# Side-chain swaps in an antibody Fv directed at glutaredoxin

The starting design is an antibody Fv modelled against a largely helical face of glutaredoxin from Enterobacterales.

Target: MQIFDKIKKQINNNHVILYMKGNPKNPQCGFSDRTVKIILFYKIKFTYIDVLKNPDIRKYLPKYANWPTFPQLWVNKELIGGYDILYTLHNNGQLKNILNFKNII

Starting design: VH: QVQLQQSGPELVRPGVSVKISCKGSGHDLTRSHIHWVRQSHVKSLEWIGVIYPRFGLANYNQRFKGKATMTVDKSSSTAYLELARLTSEDSAIYYCSRRLPPGEPYTAYWGQGTTLTVSS VL: DIMLTQSPLSLPVSLGDQASISCRSSQGLTDSFGDTMLEWYLQKPGQSPKLLIYKASDRASGVPDRFSGSGSGTDFILKISRVEAEDLGVYYCFQMFRMPYTFGGGTKLEIK

A model of the two together, with the target as the first chain:
């Protein structure tokens, strides 16, 4: 399976998917740590991919997404952003509606 | 290097609208938060709002709702601020500003400013 | 809206002096991660504002270490340890804690 097809399937099959350095219990960079803590605040189910353990995804997701950095949060097949965008959306009350499964369907 | 180039000065009559542009070069502006700020002699610096170009979302200072409209043209990497029903109180220098994404040094880039003069 | 009150409005100095500029917020600016969302800008005559300090105390890239920011809660200070001619202009504090984001009224640093 070509790497872009793999990435596309991951995004399509997981309503909320976070590409991060490390995992939610053991984040490996400060931006991944803060991002996952924001997401956990909402107590929703989500999938994560540790890009340090998936070097093909780390290399090619930035090209697929046209977005150069990690973490990357994808919701309903759309890139929402990384830490700075999620922080701003969270802090001004907009992130709950983006993450809400009832509104995304 | 990131540079923000704004459109030139505007002299307009009251009651009309004006559209100020902010074009990024050396970087894709649509990957950034774009803030608009104005500076007048009376109120000094005032934050107008922020637009998130990838998502088309905008947050306005309530004082500018109905006055200001922020948009982005993704194809030209250009942000716009439209100001409606202008009065002499809207005479100011208008700035666009962007912040770098995470993983870059913390900084803010500012355009050179666009002077708007609304004749009385 | 969060009000930021700067003092003094004008600060005359001689080159080489220490300068202190105060910014008082109507409410605390510390987020849930412990970051204080206050910034300092310098606007030189005829120029756009330039970021000096973020998170109350962190210097932006390329800013000389003679600039230091301090404070938490509601009271913030920008210090310049030895004023140079390039430091003259108007200083603004700015909060990015809660929308609408707001600026202080400015403090003009000028030669005696």
């Amino acid at each position: 399976m070509q790497i872009f097809d793999k990435i596309k399937k991951q995004i399509n099959n997981n309503h909320v998917i976070l590409y991060m350095k490390g995992n939610p219990k053991n984040p490996q960079c400060g931006f991944s740590d803060r991002t996952v803590k924001i997401i956990l605040f909402y107590k929703i189910k989500f999938t994560y991919i540790d890009v340090l353990k998936n070097p093909d995804i780390r290399k090619y997701l930035p090209k697929y997404a046209n977005w150069p950095t990690f973490p990357q949060l994808w919701v309903n097949k759309e890139l929402i952003g990384g830490y700075d965008i999620l922080y701003t959306l969270h802090n001004n009350g907009q992130l709950k509606n983006i993450l809400n499964f009832k509104n995304i369907i | 290097q990131v540079q923000l180039q704004q459109s030139g000065p505007e002299l307009v009559r009251p009651g009309v609208s004006v559209k100020i542009s902010c074009k990024g070069s050396g970087h894709d502006l649509t990957r950034s938060h774009i803030h608009w700020v104005r500076q007048s002699h009376v109120k000094s610096l005032e934050w107008i709002g922020v637009i998130y170009p990838r998502f088309g979302l905008a947050n306005y200072n309530q004082r500018f709702k109905g006055k200001a409209t922020m948009t982005v043209d993704k194809s030209s990497s250009t942000a716009y601020l439209e100001l409606a029903r202008l009065t002499s109180e809207d005479s100011a220098i208008y700035y666009c500003s962007r912040r770098l994404p995470p993983g870059e040094p913390y900084t803010a880039y500012w355009g050179q400013g666009t002077t708007l003069t609304v004749s009385s | 809206d969060i009000m930021l009150t700067q003092s003094p409005l004008s600060l005359p100095v001689s080159l080489g002096d220490q300068a202190s500029i105060s910014c008082r917020s109507s409410q605390g600016l510390t987020d849930s991660f412990g970051d204080t969302m206050l910034e300092w800008y310098l606007q030189k005559p005829g120029q756009s504002p330039k970021l000096l300090i973020y998170k109350a105390s962190d210097r932006a890239s390329g800013v000389p270490d003679r600039f230091s920011g301090s404070g938490s809660g509601t009271d913030f200070i920008l210090k310049i340890s030895r004023v140079e001619a390039e430091d003259l202009g108007v200083y603004y504090c700015f909060q990015m804690f809660r929308m609408p984001y707001t600026f202080g009224g400015g403090t003009k640093l000028e030669i005696k």

Numbering is sequential along each chain. Binder residues carry VH or VL, and unprefixed residues belong to the target. All structures and binding effects, however plausible, are computed rather than measured.

VH R31 lies along the N66–P68 loop, CDR-H2 reaches L79, I80 and T88, and VH P102 meets F31 and D84. In CDR-L1, VL F33 rests against R34, K37, I38 and Y87. Each design is compared with its parent, the best design so far.

## VH Y52K/F55W

These CDR-H2 swaps are predicted to impair binding severely. In the parent, VH Y52 contacts T88 and VH F55 contacts I80. The variant cannot be placed reliably, but a new charge or a bulkier ring may fit this partly nonpolar surface poorly.

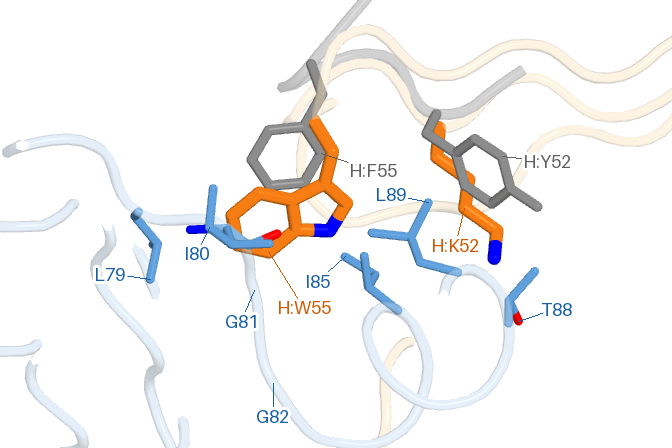
VH Y52K/F55W on the parent's pose, with old side chains gray, new ones orange and target residues, including I80, I85 and T88, blue. Throughout, dashed lines are the polar contacts of just the one model drawn; only those that persist from model to model count as bonds in the text.

## VH P101H and VL F33L

This design underperforms by a wide margin in silico, and its pose is uncertain. VH P101 only grazes D84 in the parent, whereas VL F33 bridges two target helices. Losing the ring is the likelier cause, though neither swap is isolated.

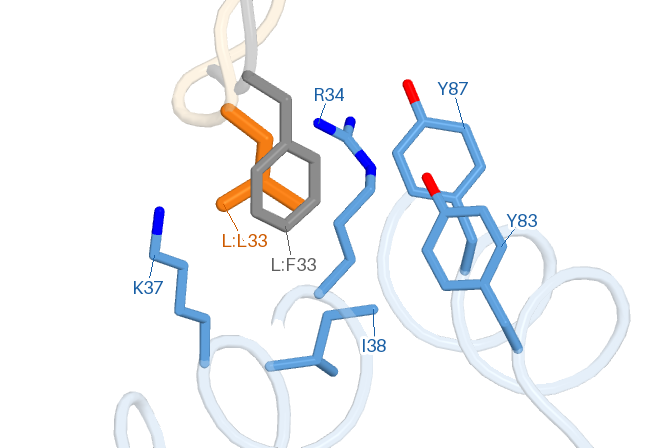
VL F33L beside R34, K37, I38 and Y87.

## VL F33E

Glutamate here is predicted to destabilize the complex greatly. No dependable pose emerges. Although R34 and K37 are basic, an opposite charge apparently cannot replace the ring's packing against them, I38 and Y87.

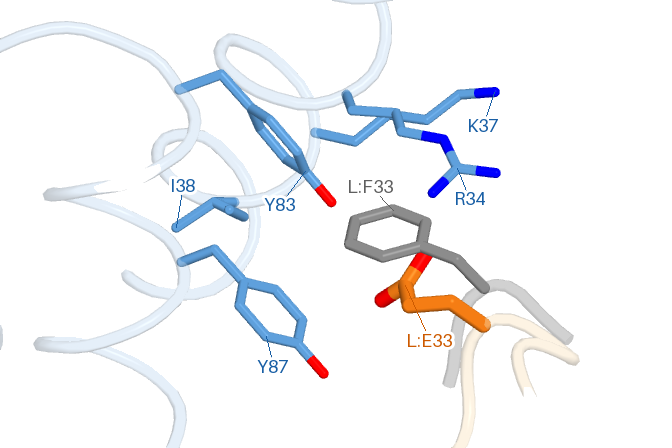
VL F33E on the parent's pose, near R34, K37, I38 and Y87.

## VH P102F and VL F33L

The pair is predicted to bind far worse. It enlarges the CDR-H3 residue facing F31 and D84 and again removes the CDR-L1 ring. The new contacts are unresolved, and either swap could contribute.

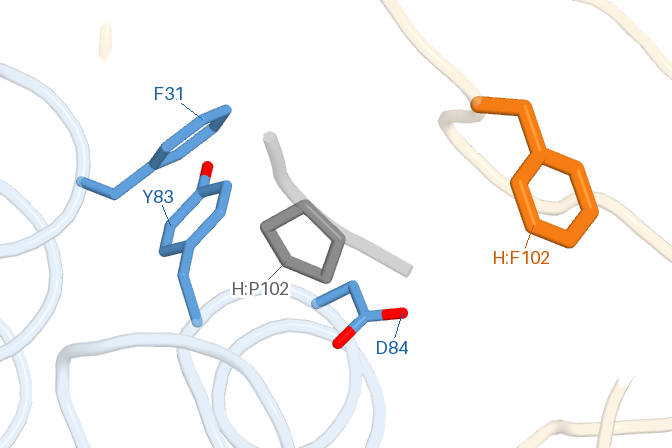
VH P102F on the parent's pose, near F31, Y83 and D84.

## VH R31K/P102I

Together these swaps are predicted to impair binding. The parent's VH R31 hydrogen-bonds to N66 and lies against W67 and P68. Lysine lacks its flat guanidinium group, while isoleucine removes proline's backbone restraint beside F31 and D84. With no reliable pose, both explanations remain tentative.

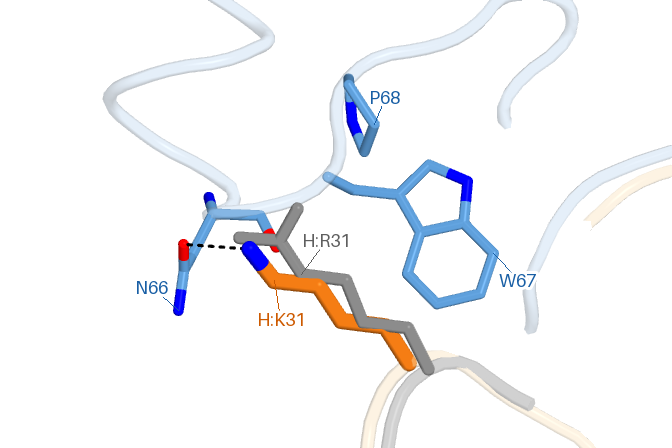
VH R31K beside N66, W67 and P68.

## VH L57K/P102E

This design is predicted to bind better and becomes the parent. VH E102 keeps proline's contacts with F31 and D84, adds G82 and Y83, and hydrogen-bonds to the backbone of Y83 and D84. These residues begin a helix, where exposed amides can welcome a carboxylate, plausibly outweighing repulsion from the D84 side chain.

VH K57 gives up leucine's marginal contacts with L89 and I98, and VH R31 loses its packing against N66. The contacts point to glutamate as the source of the gain, but it is not tested alone.

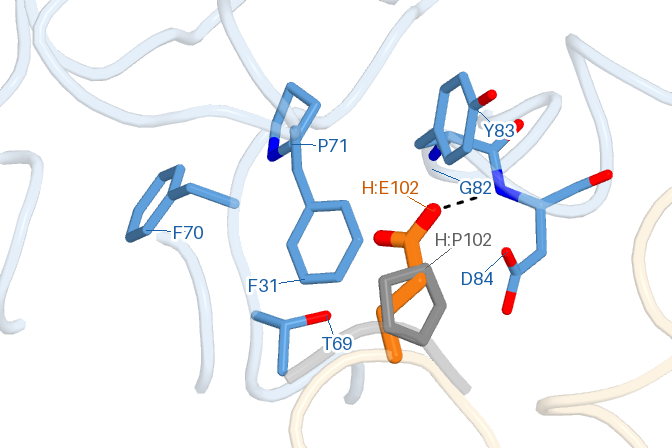
VH P102E among F31, G82, Y83 and D84.

## VH H33F

Phenylalanine at this CDR-H1 position is predicted to stabilize the complex and is carried forward. Histidine contacts I85, while the new ring also reaches T88 and L89, suggesting a better match to this largely nonpolar helix face. VH Y52 trades its contacts with T88 and L89 for a hydrogen bond to the I80 backbone.

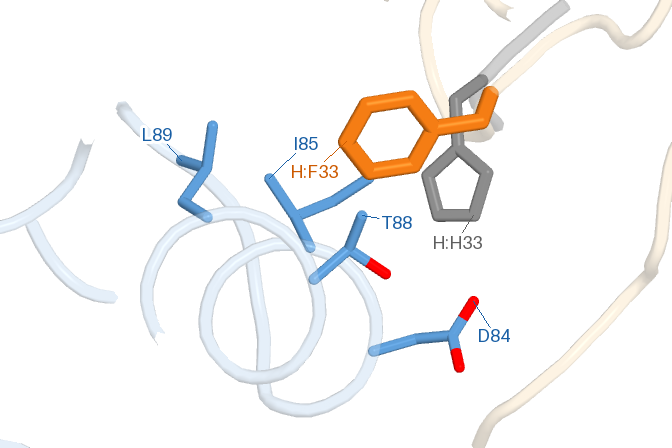
VH H33F beside D84, I85, T88 and L89.

## VH R31G and VL F33L

The combination is predicted to impair binding sharply. Glycine deletes the side chain covering W67 and P68, and leucine replaces the ring between I38 and Y87. Both patches may suffer, although the pose is too uncertain to tell.

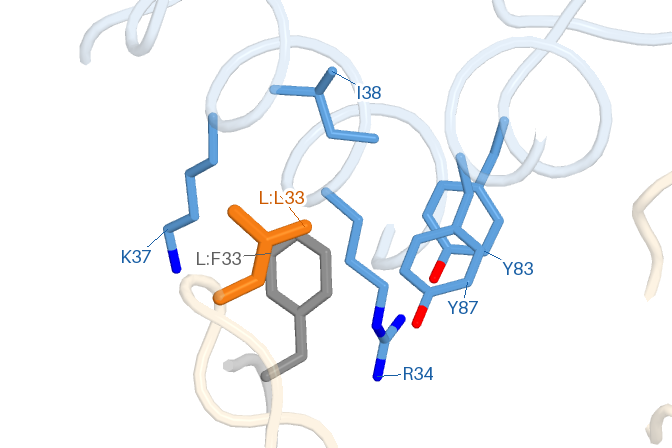
VL F33L near R34, I38, Y83 and Y87.

## VL F33Y

Tyrosine underperforms in silico. It retains R34 and Y87, adds Y83 and hydrogen-bonds to the R34 backbone, but loses K37 and I38. The new bond seemingly fails to repay the lost packing.

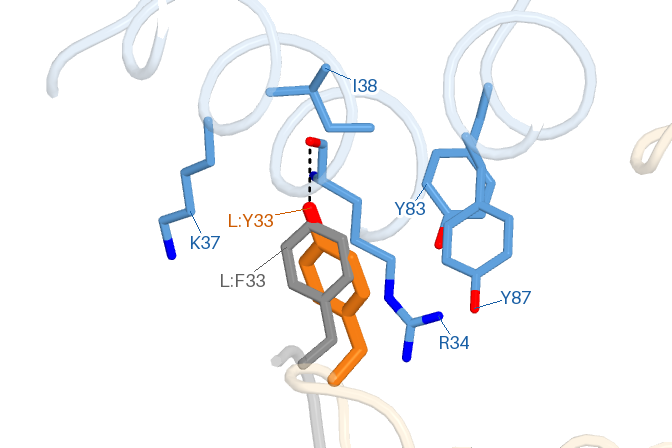
VL F33Y among R34, K37, I38, Y83 and Y87.

## VL F33Q

With glutamine, the Fv is predicted to bind much worse. Contacts with R34 and Y87 survive, but those with K37 and I38 do not. VH R54 also leaves L79, and VL M37 leaves Y87. A flexible polar side chain appears to fill this site poorly.

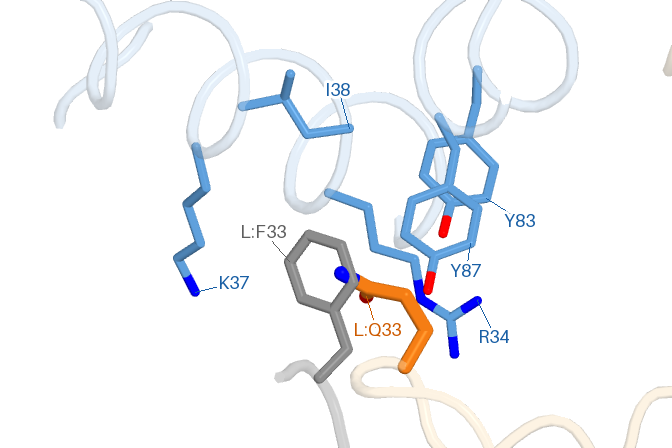
VL F33Q beside R34, K37, I38 and Y87.

## VH D28G and VL F33Y

These swaps are predicted to destabilize the complex substantially. Tyrosine again bonds to the R34 backbone while losing K37 and I38. Glycine removes a faint contact with N66, although VH R31 gains a bond to that residue's backbone. The larger penalty than with tyrosine alone suggests an added cost from glycine, perhaps a looser CDR-H1.

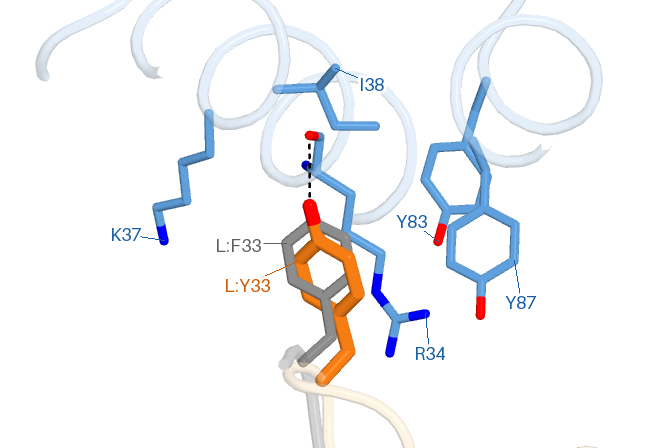
VL F33Y near R34, K37, I38 and Y87.

## VL F33Q/M99Y

This pair underperforms heavily in silico. VL Q33 merely brushes the site that phenylalanine fills. In CDR-L3, VL Y99 keeps methionine's contact with N92 and adds a bond through its own backbone, evidently too little to compensate.

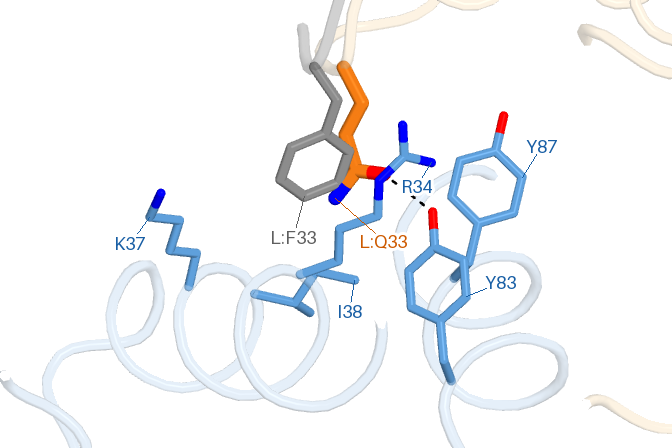
VL F33Q among R34, I38, Y83 and Y87.

## VH P101A and VL M37A

The two alanines are predicted to impair binding. In the parent, VH P101 lies against D84 and VL M37 against Y87, and neither alanine holds a lasting contact. Gains elsewhere, including a bond from VL Y101 to N92, apparently do not offset the truncations.

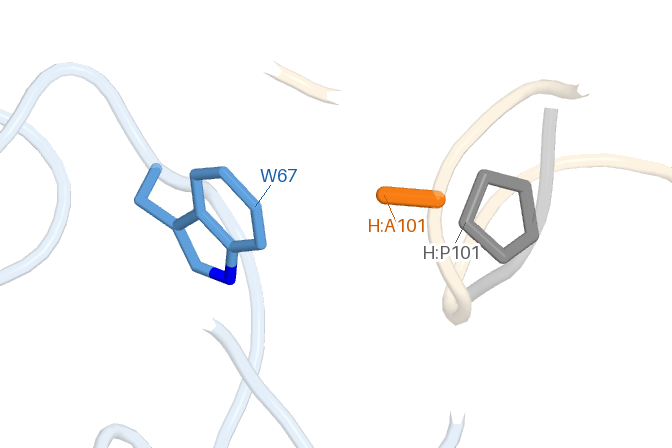
VH P101A with W67, the parent overlaid on the variant's pose.

## VH F55L and VL M37I

These swaps are predicted to improve binding greatly, and both pass into the parent. VH L55 preserves phenylalanine's contact with I80, while VL I37 touches Y87 more lightly than methionine does. Elsewhere, the backbones of VH A58 and VH E102 gain hydrogen bonds to Q94 and D84, respectively. The Fv may settle more favorably, but the local contacts do not explain so large a gain.

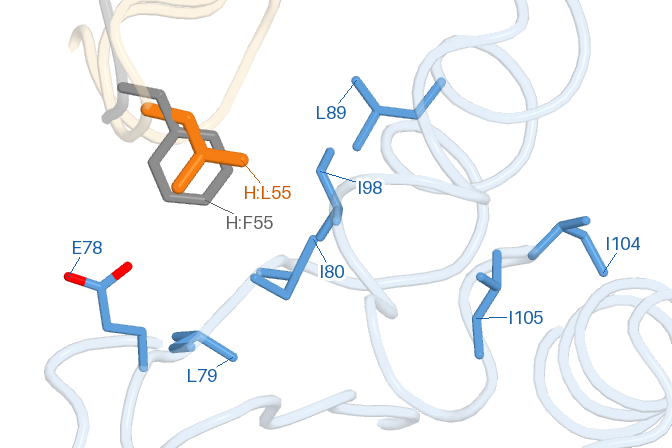
VH F55L near L79, I80, L89 and I98.

## VH Y52H and VL D35Q

This design is predicted to bind far worse. VH H52 keeps tyrosine's bond to the I80 backbone and its contact with I85, and adds L89. VL Q35, however, loses aspartate's salt bridge to R34. That loss is a plausible but unisolated cause, as the VH A58 bond to Q94 and the VL F33 contact with K37 also disappear.

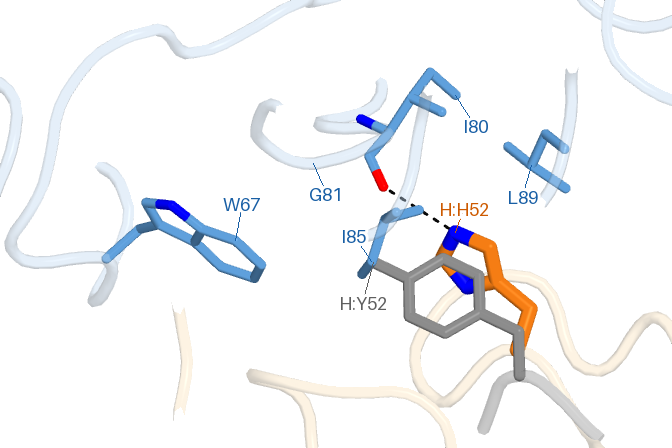
VH Y52H beside I80, I85 and L89.

## VH T107S and VL F97L

Predicted binding is essentially unchanged, and the parent is retained. Neither threonine nor serine at VH 107 steadily engages the target. VL F97 bonds to N91 through its backbone, whereas leucine only skims it, suggesting that this bond matters little.

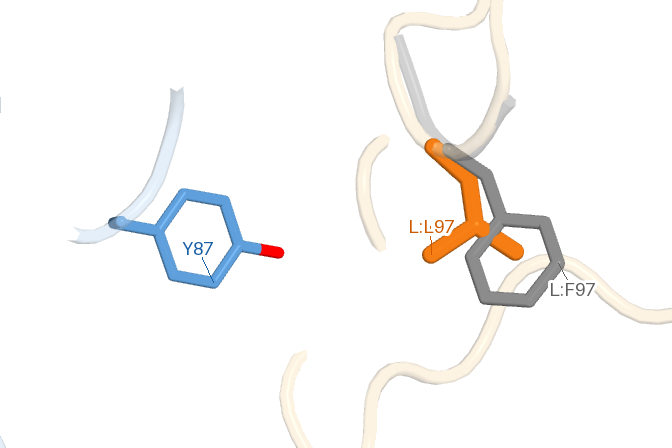
VL F97L near Y87.

## VH R31Q

Glutamine is predicted to destabilize the complex. It maintains the contacts with W67 and P68 and adds a bond to the N66 backbone. However, the backbone bonds from VH A58 to Q94 and VH E102 to D84 vanish, so arginine may help seat the wider interface.

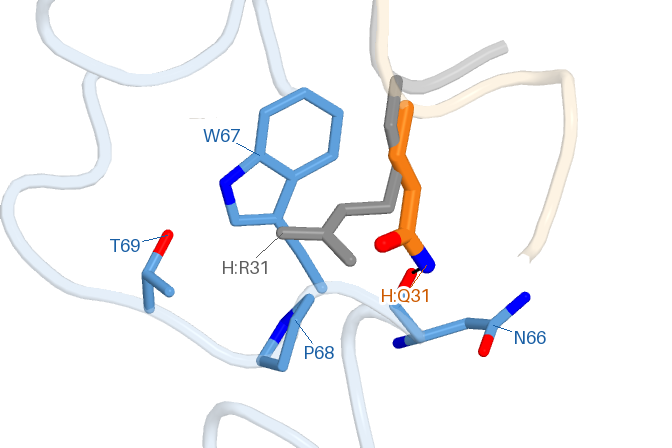
VH R31Q beside N66, W67 and P68.

## VH H33F/F55L/L57K/P102E and VL M37I

The best design overall carries these five swaps. It far outperforms the starting design in silico, and its interface is modelled with confidence.

Final design: VH: QVQLQQSGPELVRPGVSVKISCKGSGHDLTRSFIHWVRQSHVKSLEWIGVIYPRLGKANYNQRFKGKATMTVDKSSSTAYLELARLTSEDSAIYYCSRRLPEGEPYTAYWGQGTTLTVSS VL: DIMLTQSPLSLPVSLGDQASISCRSSQGLTDSFGDTILEWYLQKPGQSPKLLIYKASDRASGVPDRFSGSGSGTDFILKISRVEAEDLGVYYCFQMFRMPYTFGGGTKLEIK

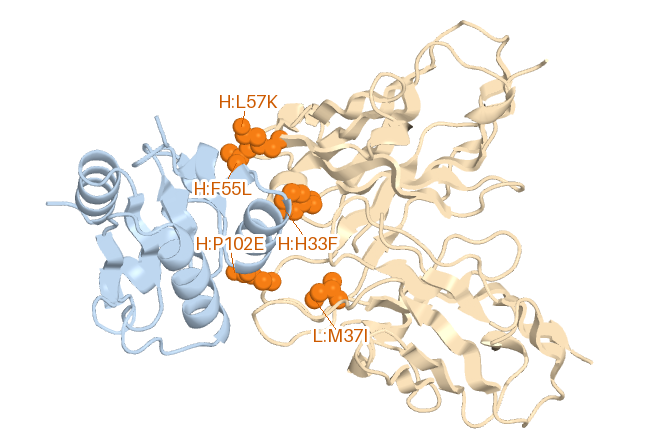
The final complex, with the target pale blue, the binder pale orange and side chains that differ from the start as orange spheres.

## What the predictions favor

On the VL side, the predictions favor phenylalanine at VL 33, spanning R34, K37, I38 and Y87, probably supported by an aspartate at VL 35 paired with R34.

On the VH side, they favor a nonpolar ring at VH 33 against I85, T88 and L89, and arginine at VH 31 over W67 and P68. Glutamate at VH 102, bonded to the Y83–D84 backbone, is favored together with VH K57. Leucine at VH 55, against I80, is favored together with VL I37.

The clearest change to avoid is replacing VL F33, even with tyrosine. Paired swaps also caution against neutralizing VL D35, trimming VH P101 and VL M37 to alanine, or combining charge at VH 52 with added bulk at VH 55. An extra hydrogen bond is not expected to help when it costs established contacts.